Side-chain variants of a minibinder against holo-[acyl-carrier-protein] synthase

The target was holo-[acyl-carrier-protein] synthase: MIVGIGVDLCDARRIESSMERFTARFLDRIYTPGEQSHAQAAARPALSFAKRFAAKEAVAKAMGTGVRGFFFTDIEVVSGHLGKPHVILHGGAAELLRGLLPEGKTAHIHLSLSDEDPYATAYAVIEAI

The starting minibinder had 63 residues: LSPEQIEDVKELASIFGVSLRQLMADDEDEVIRDRNRFYRKQIANIMGVPLEAIEALREIVFQ

Folding the sequences together gives this model.
Amino acid sequence: MIVGIGVDLCDARRIESSMERFTARFLDRIYTPGEQSHAQAAARPALSFAKRFAAKEAVAKAMGTGVRGFFFTDIEVVSGHLGKPHVILHGGAAELLRGLLPEGKTAHIHLSLSDEDPYATAYAVIEAI
Amino acid sequence: LSPEQIEDVKELASIFGVSLRQLMADDEDEVIRDRNRFYRKQIANIMGVPLEAIEALREIVFQ
Repeated sequence: MIVGIGVDLCDARRIESSMERFTARFLDRIYTPGEQSHAQAAARPALSFAKRFAAKEAVAKAMGTGVRGFFFTDIEVVSGHLGKPHVILHGGAAELLRGLLPEGKTAHIHLSLSDEDPYATAYAVIEAI
Repeated sequence: LSPEQIEDVKELASIFGVSLRQLMADDEDEVIRDRNRFYRKQIANIMGVPLEAIEALREIVFQ
């Protein structure tokens, strides 16, 4: 069962500007330490941050309701085997998603990322299985 | 908020994909309204200002 879908497009130039202006206040509000470490090691850090921002927005849109009681850092994008991205939900985001599922179902979040500098895009599908 | 701080709000709003007018609007759609309230809270935190200072922009935007 498809719970929802979401898409987002992020301009990495806007991410870069906010990183320069607000530094840690911006980054810490949006990204986990692991996401920051990964993105800062990339060849194009602002584009890597933009991909992760787009992913968080796409997942939030796929949940479709009530962006209450969670933070951007509750939606964590991680690199798995061979660099494949996937999503870990924490705290209030995990609780919100559980409330959207039929009883006895679990969620699978499917994530696809793409970029064409300076734009990053993410597509998310939340499936109840 | 100063004129410079208002420009900061506009820049952060654009990252979230909304204009300043959209950010401050009291949309009839509950999902959009909740999302915009969430964005205002994030912007206030990033800028280090009280949420009430962000909310007061509504009077300027809709005058």

All structures were generated by modelling, and all effects on binding were predicted from them rather than measured.

The first step, Q42N in binder helix 3, ranked far better than the start. Like Gln42, Asn42 hydrogen-bonded to target Arg29 and touched target Phe72, but it also lay against Arg29. The shorter amide may have let the helix settle closer, since binder Val31, Asp34 and Phe38 gained packing with target Thr65, Arg68 and Phe71, respectively. This variant became the reference, the design on which further mutations were made and against which they were judged.

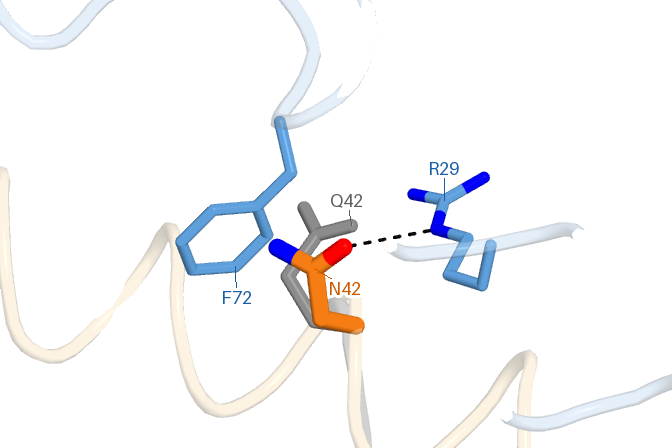
Q42N beside target Arg29 and Phe72, with the old side chain gray, the new one orange and target residues blue. Here and below, any dashes link polar atoms that lie close in one sampled model; the text goes by what most predictions agree on, which may be fewer bonds.

D34P, also in helix 3, lowered predicted affinity. Asp34 had formed a salt bridge with Arg68 in a target loop, whereas Pro34 touched target Thr65 instead. The lost charge pair was a likely cause, and proline may also have strained the helix.

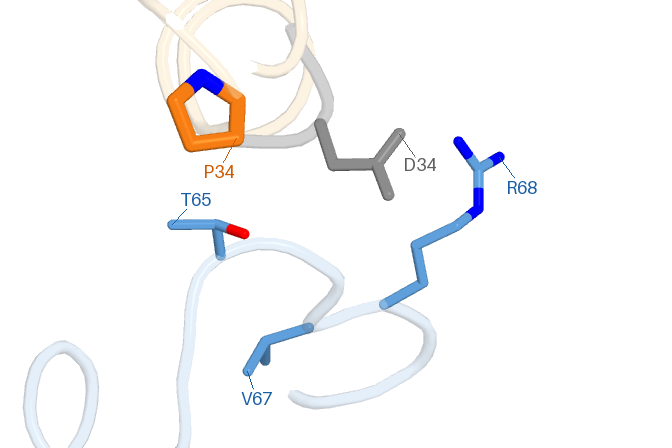
D34P with target Thr65, Val67 and Arg68.

The combination I15V/V31E/K41R/N42Q ranked worse. In binder helix 1, Val15 no longer reached the target's Ile15. In helix 3, Glu31 added a contact with target Gly64, Arg41 only grazed the target, and Gln42 lacked the bond that Asn42 had made to target Arg29. Reversing the first step probably contributed, although the four effects could not be separated.

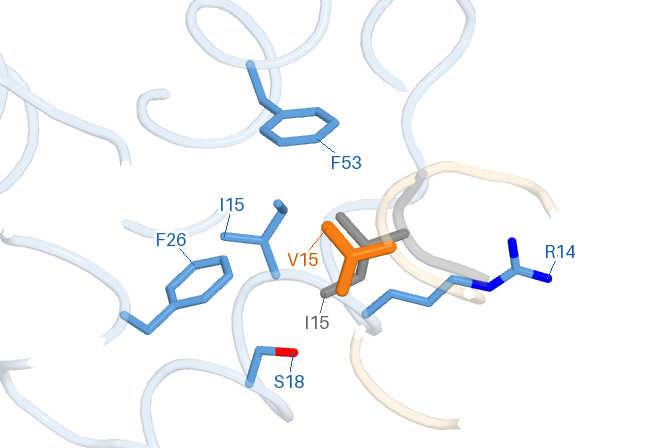
I15V among target Arg14, Ile15, Phe26 and Phe53.

With D34W, the binder was predicted to bind more weakly. Trp34 still rested against target Arg68 but could not form the salt bridge, suggesting that aromatic bulk was no substitute for negative charge.

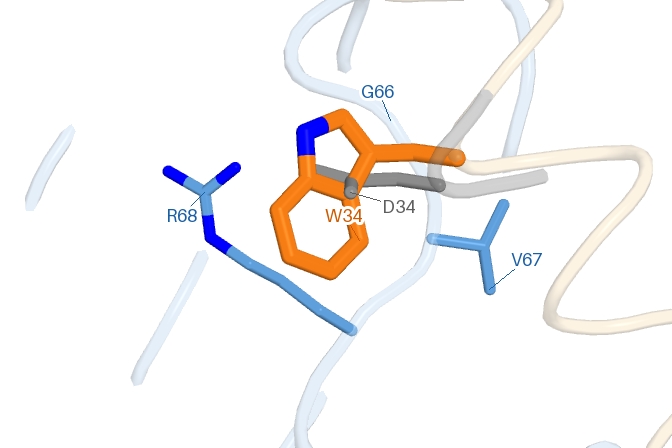
D34W beside target Gly66, Val67 and Arg68.

D34V ranked worse than the reference. The small hydrophobic side chain also touched target Arg68 without pairing with its charge. All three replacements of Asp34 thus lost the salt bridge, and each also cost binder Asn42 its packing against target Arg29.

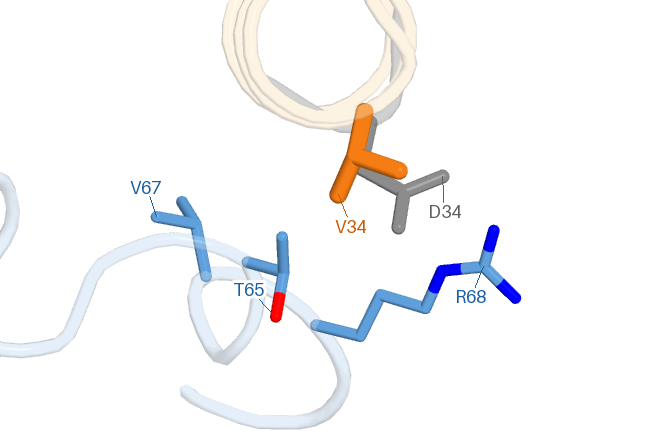
D34V near target Thr65, Val67 and Arg68.

K41E in helix 3 left predicted affinity essentially unchanged and was not retained. Both lysine and glutamate merely brushed target Arg29, which probably explained why a charge reversal mattered so little.

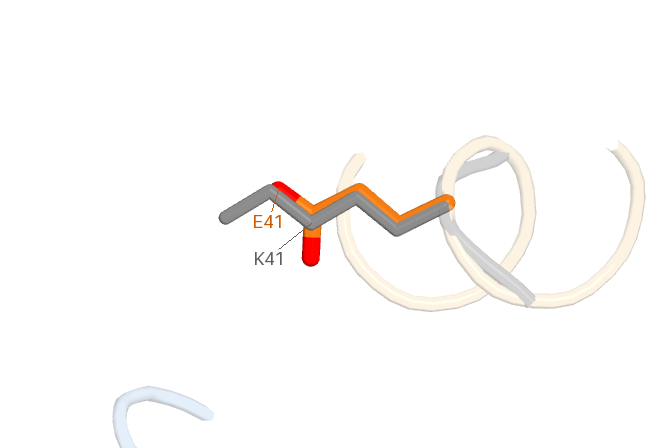
K41E, with no target residue close enough to be drawn.

The next step, D8N/I15V/E30I/D34P, ranked far worse. No reliable bound arrangement emerged, so the new contacts were unknown. In the reference, binder Asp8 had paired with target Arg21, and binder Glu30 and Asp34 with target Arg68. Removing these acidic groups together plausibly loosened the hold of both helices 1 and 3.

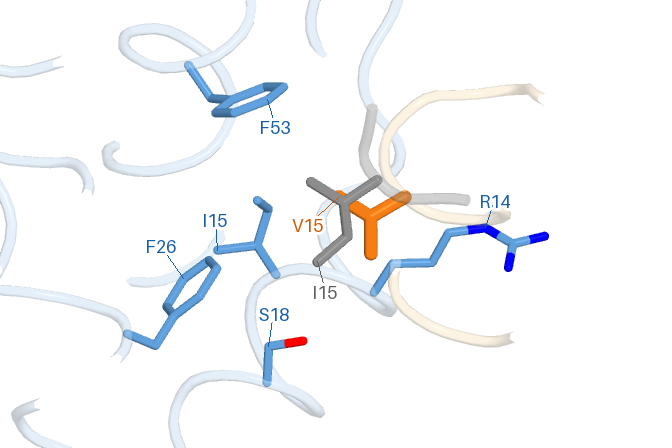
I15V laid onto the reference pose, near target Arg14, Ile15, Phe26 and Phe53.

For N42W, predicted affinity was far lower. Trp42 spread across target Arg29, Ile30, Phe71 and Phe72 but gave up the hydrogen bond to Arg29, while binder Val31, Phe38 and Tyr39 each lost packing. The large ring appeared to gain its contacts at the expense of the rest of helix 3.

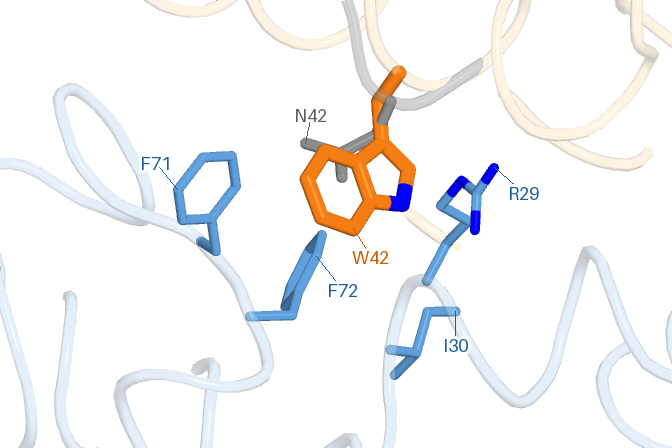
N42W among target Arg29, Ile30, Phe71 and Phe72.

D8M/S19D/V31E/N42Q was predicted to bind far more weakly. Binder Met8 stayed against target Arg21 and Phe22 without the salt bridge, and Gln42 bonded to the backbone of target Phe70 instead of to Arg29. Position 31 shifted from target Thr65 to Gly64, while Asp19, in a binder loop, made no lasting contact. The lost links to the two arginines offered a likely explanation, though no mutation could be blamed alone.

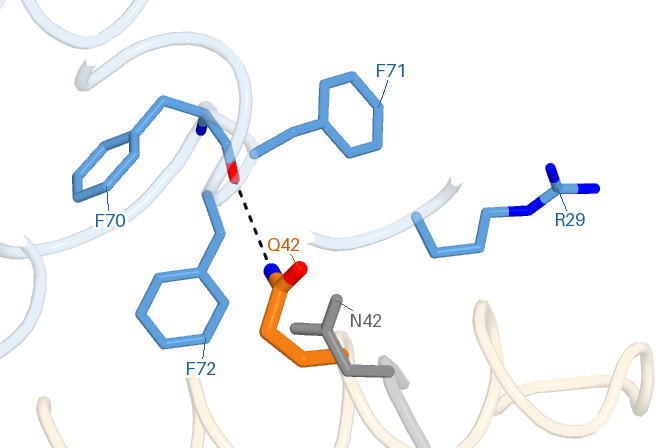
N42Q with target Arg29, Phe70, Phe71 and Phe72.

S14R/I15W/R35V/I46W ranked far worse, and the variant could not be placed on the target with confidence. Binder Ile15 and Ile46 had both sat against target phenylalanines, where tryptophan may have been too large. The new arginine might also have been repelled by the target's Arg14, to which binder Ser14 had hydrogen-bonded. Binder Arg35 had been only marginally involved.

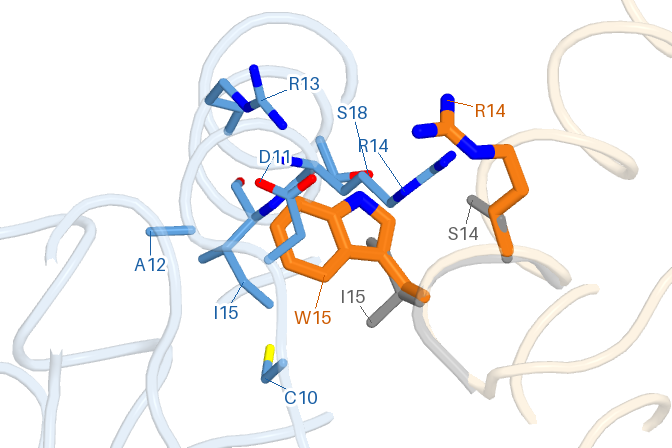
I15W and S14R superimposed on the reference pose, near target Arg13, Arg14, Ile15 and Ser18.

I15V on its own was predicted to bind more tightly, and the variant became the reference. Val15 lost contact with target Ile15 but kept target Arg14, Phe26 and Phe53. Binder Phe16 now reached target Ile30, and the hydrogen bond between binder Ser14 and target Arg14 switched to a backbone one. Trimming one carbon may have allowed these neighbours to sit better, a benefit that had not been apparent in the earlier combinations.

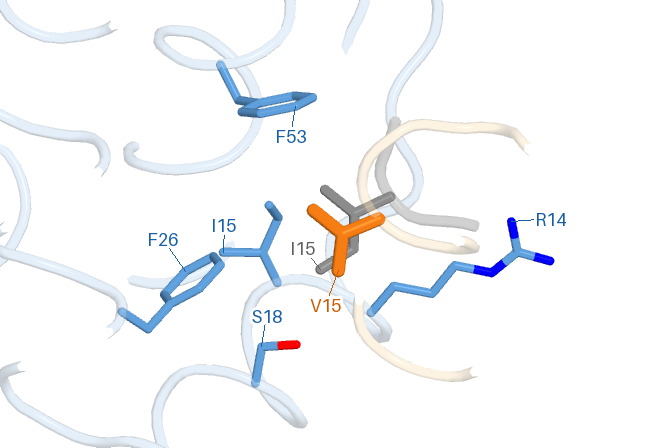
I15V with target Arg14, Ile15, Ser18, Phe26 and Phe53.

I46R in helix 3 gave a far lower predicted affinity. Ile46 had nestled among target Phe22, Arg25, Phe26 and Arg29. The variant yielded no dependable complex, but a positive charge was presumably ill suited to a hydrophobic site flanked by arginines.

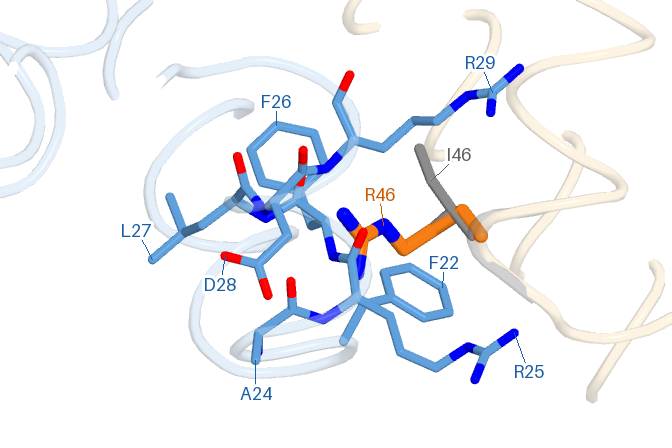
I46R laid onto the reference pose, among target Phe22, Arg25, Phe26 and Arg29.

I46L, at the same position, ranked far worse. Leu46 kept the backbone hydrogen bond to target Arg25 and contact with target Phe26 and Arg29, but no longer packed against Phe22 or Arg25. Binder Phe16 also lost target Ile30. Since leucine and isoleucine are isomers, the site seemed to require a particular shape as well as hydrophobicity.

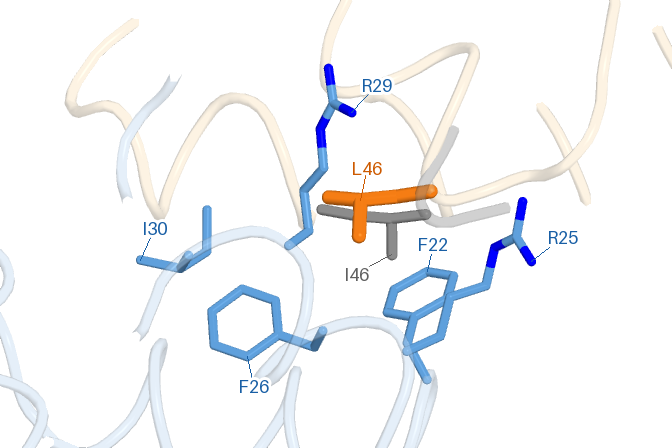
I46L with target Phe22, Arg25, Phe26, Arg29 and Ile30.

E11I/N45E/M47V/A53E raised predicted affinity, and all four mutations entered the reference. In helix 1, position 11 exchanged a hydrogen bond to target Ser17 for packing against target Arg21. In helix 3, Glu45 lost a backbone bond to target Arg25 but remained against Arg29, where its charge may have helped, although no salt bridge was seen. Val47 gave up the methionine's contact with target Phe22, and Glu53 in helix 4 had no stable partner on the target. The gain could not be assigned to any one mutation.

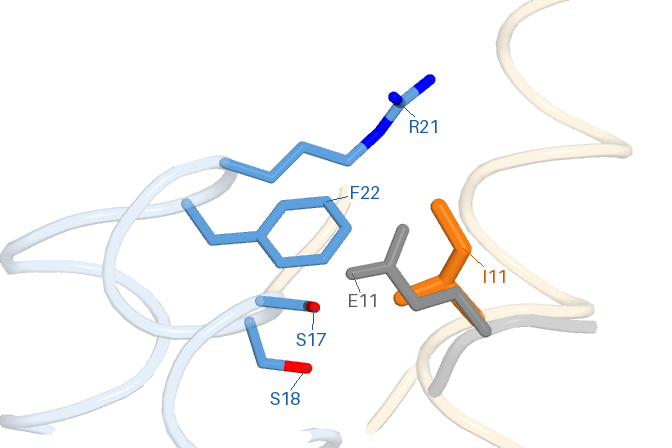
E11I near target Ser17, Ser18, Arg21 and Phe22.

The step I11Q/V15L/R35L/E45Y ranked worse. Each new side chain added a contact: Gln11 with the backbone of target Ser17, Leu15 with target Ile15, Leu35 with target Lys61, and Tyr45 with target Phe71. However, binder Asn42 lost its hold on target Arg29, and binder Phe16 parted from target Ile30. These losses may have outweighed the additions.

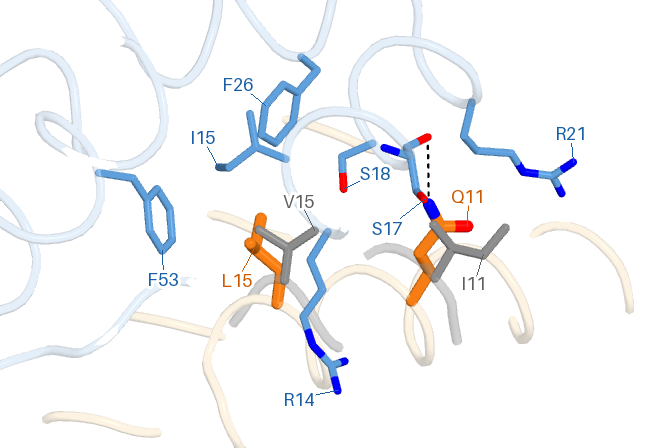
V15L and I11Q with target Arg14, Ile15, Ser17, Arg21, Phe26 and Phe53.

With L12F in helix 1, the binder was predicted to bind far more weakly. Phe12 retained the leucine's contacts with target Phe22 and Phe26 and added Ser18. Yet binder Val15, Phe16 and Asn42 lost packing against target Phe26, Ile30 and Arg29, respectively, as though the ring had wedged the surfaces apart.

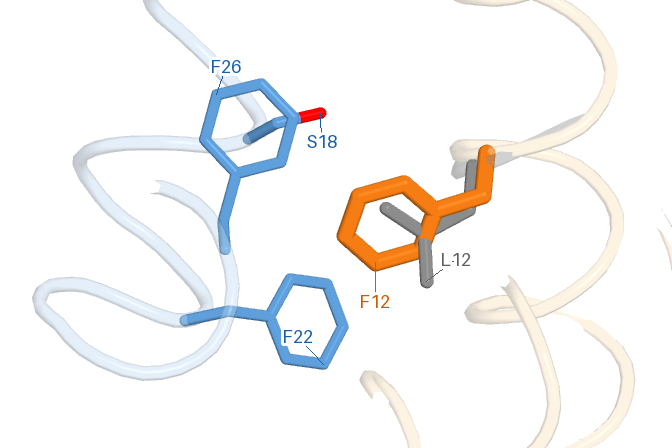
L12F beside target Ser18, Phe22 and Phe26.

The best design carried E11I/I15V/Q42N/N45E/M47V/A53E, ranked far better than the start and had a confidently predicted interface: LSPEQIEDVKILASVFGVSLRQLMADDEDEVIRDRNRFYRKNIAEIVGVPLEEIEALREIVFQ

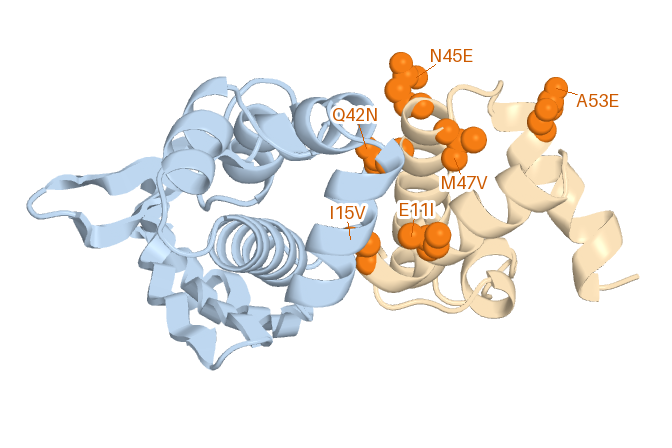
The final complex, with the target pale blue, the binder pale orange and side chains that differ from the start as orange spheres.

Overall, the predictions favored a closely fitted hydrophobic core from binder helices 1 and 3, with Leu12, Val15, Phe16, Phe38 and Ile46 covering target Phe22, Phe26, Phe53, Phe71 and Phe72. Leucine was preferred to phenylalanine at position 12, valine to isoleucine at 15, and isoleucine to leucine or arginine at 46. Binder Phe16 and Phe38 were never varied, nor was Tyr39, which hydrogen-bonded to target Glu57.

Around this core, the predictions favored partners for the target's arginines: the short amide of Asn42 for Arg29, the acid of Asp34 for Arg68 and, on evidence from combined mutations only, Asp8 for Arg21 and Glu30 for Arg68. Binder position 41 tolerated either charge. The changes to avoid were removal of those acids, a positive charge at position 46, and bulky aromatics at positions 12 and 42, whose extra contacts came with losses elsewhere in the modelled interface.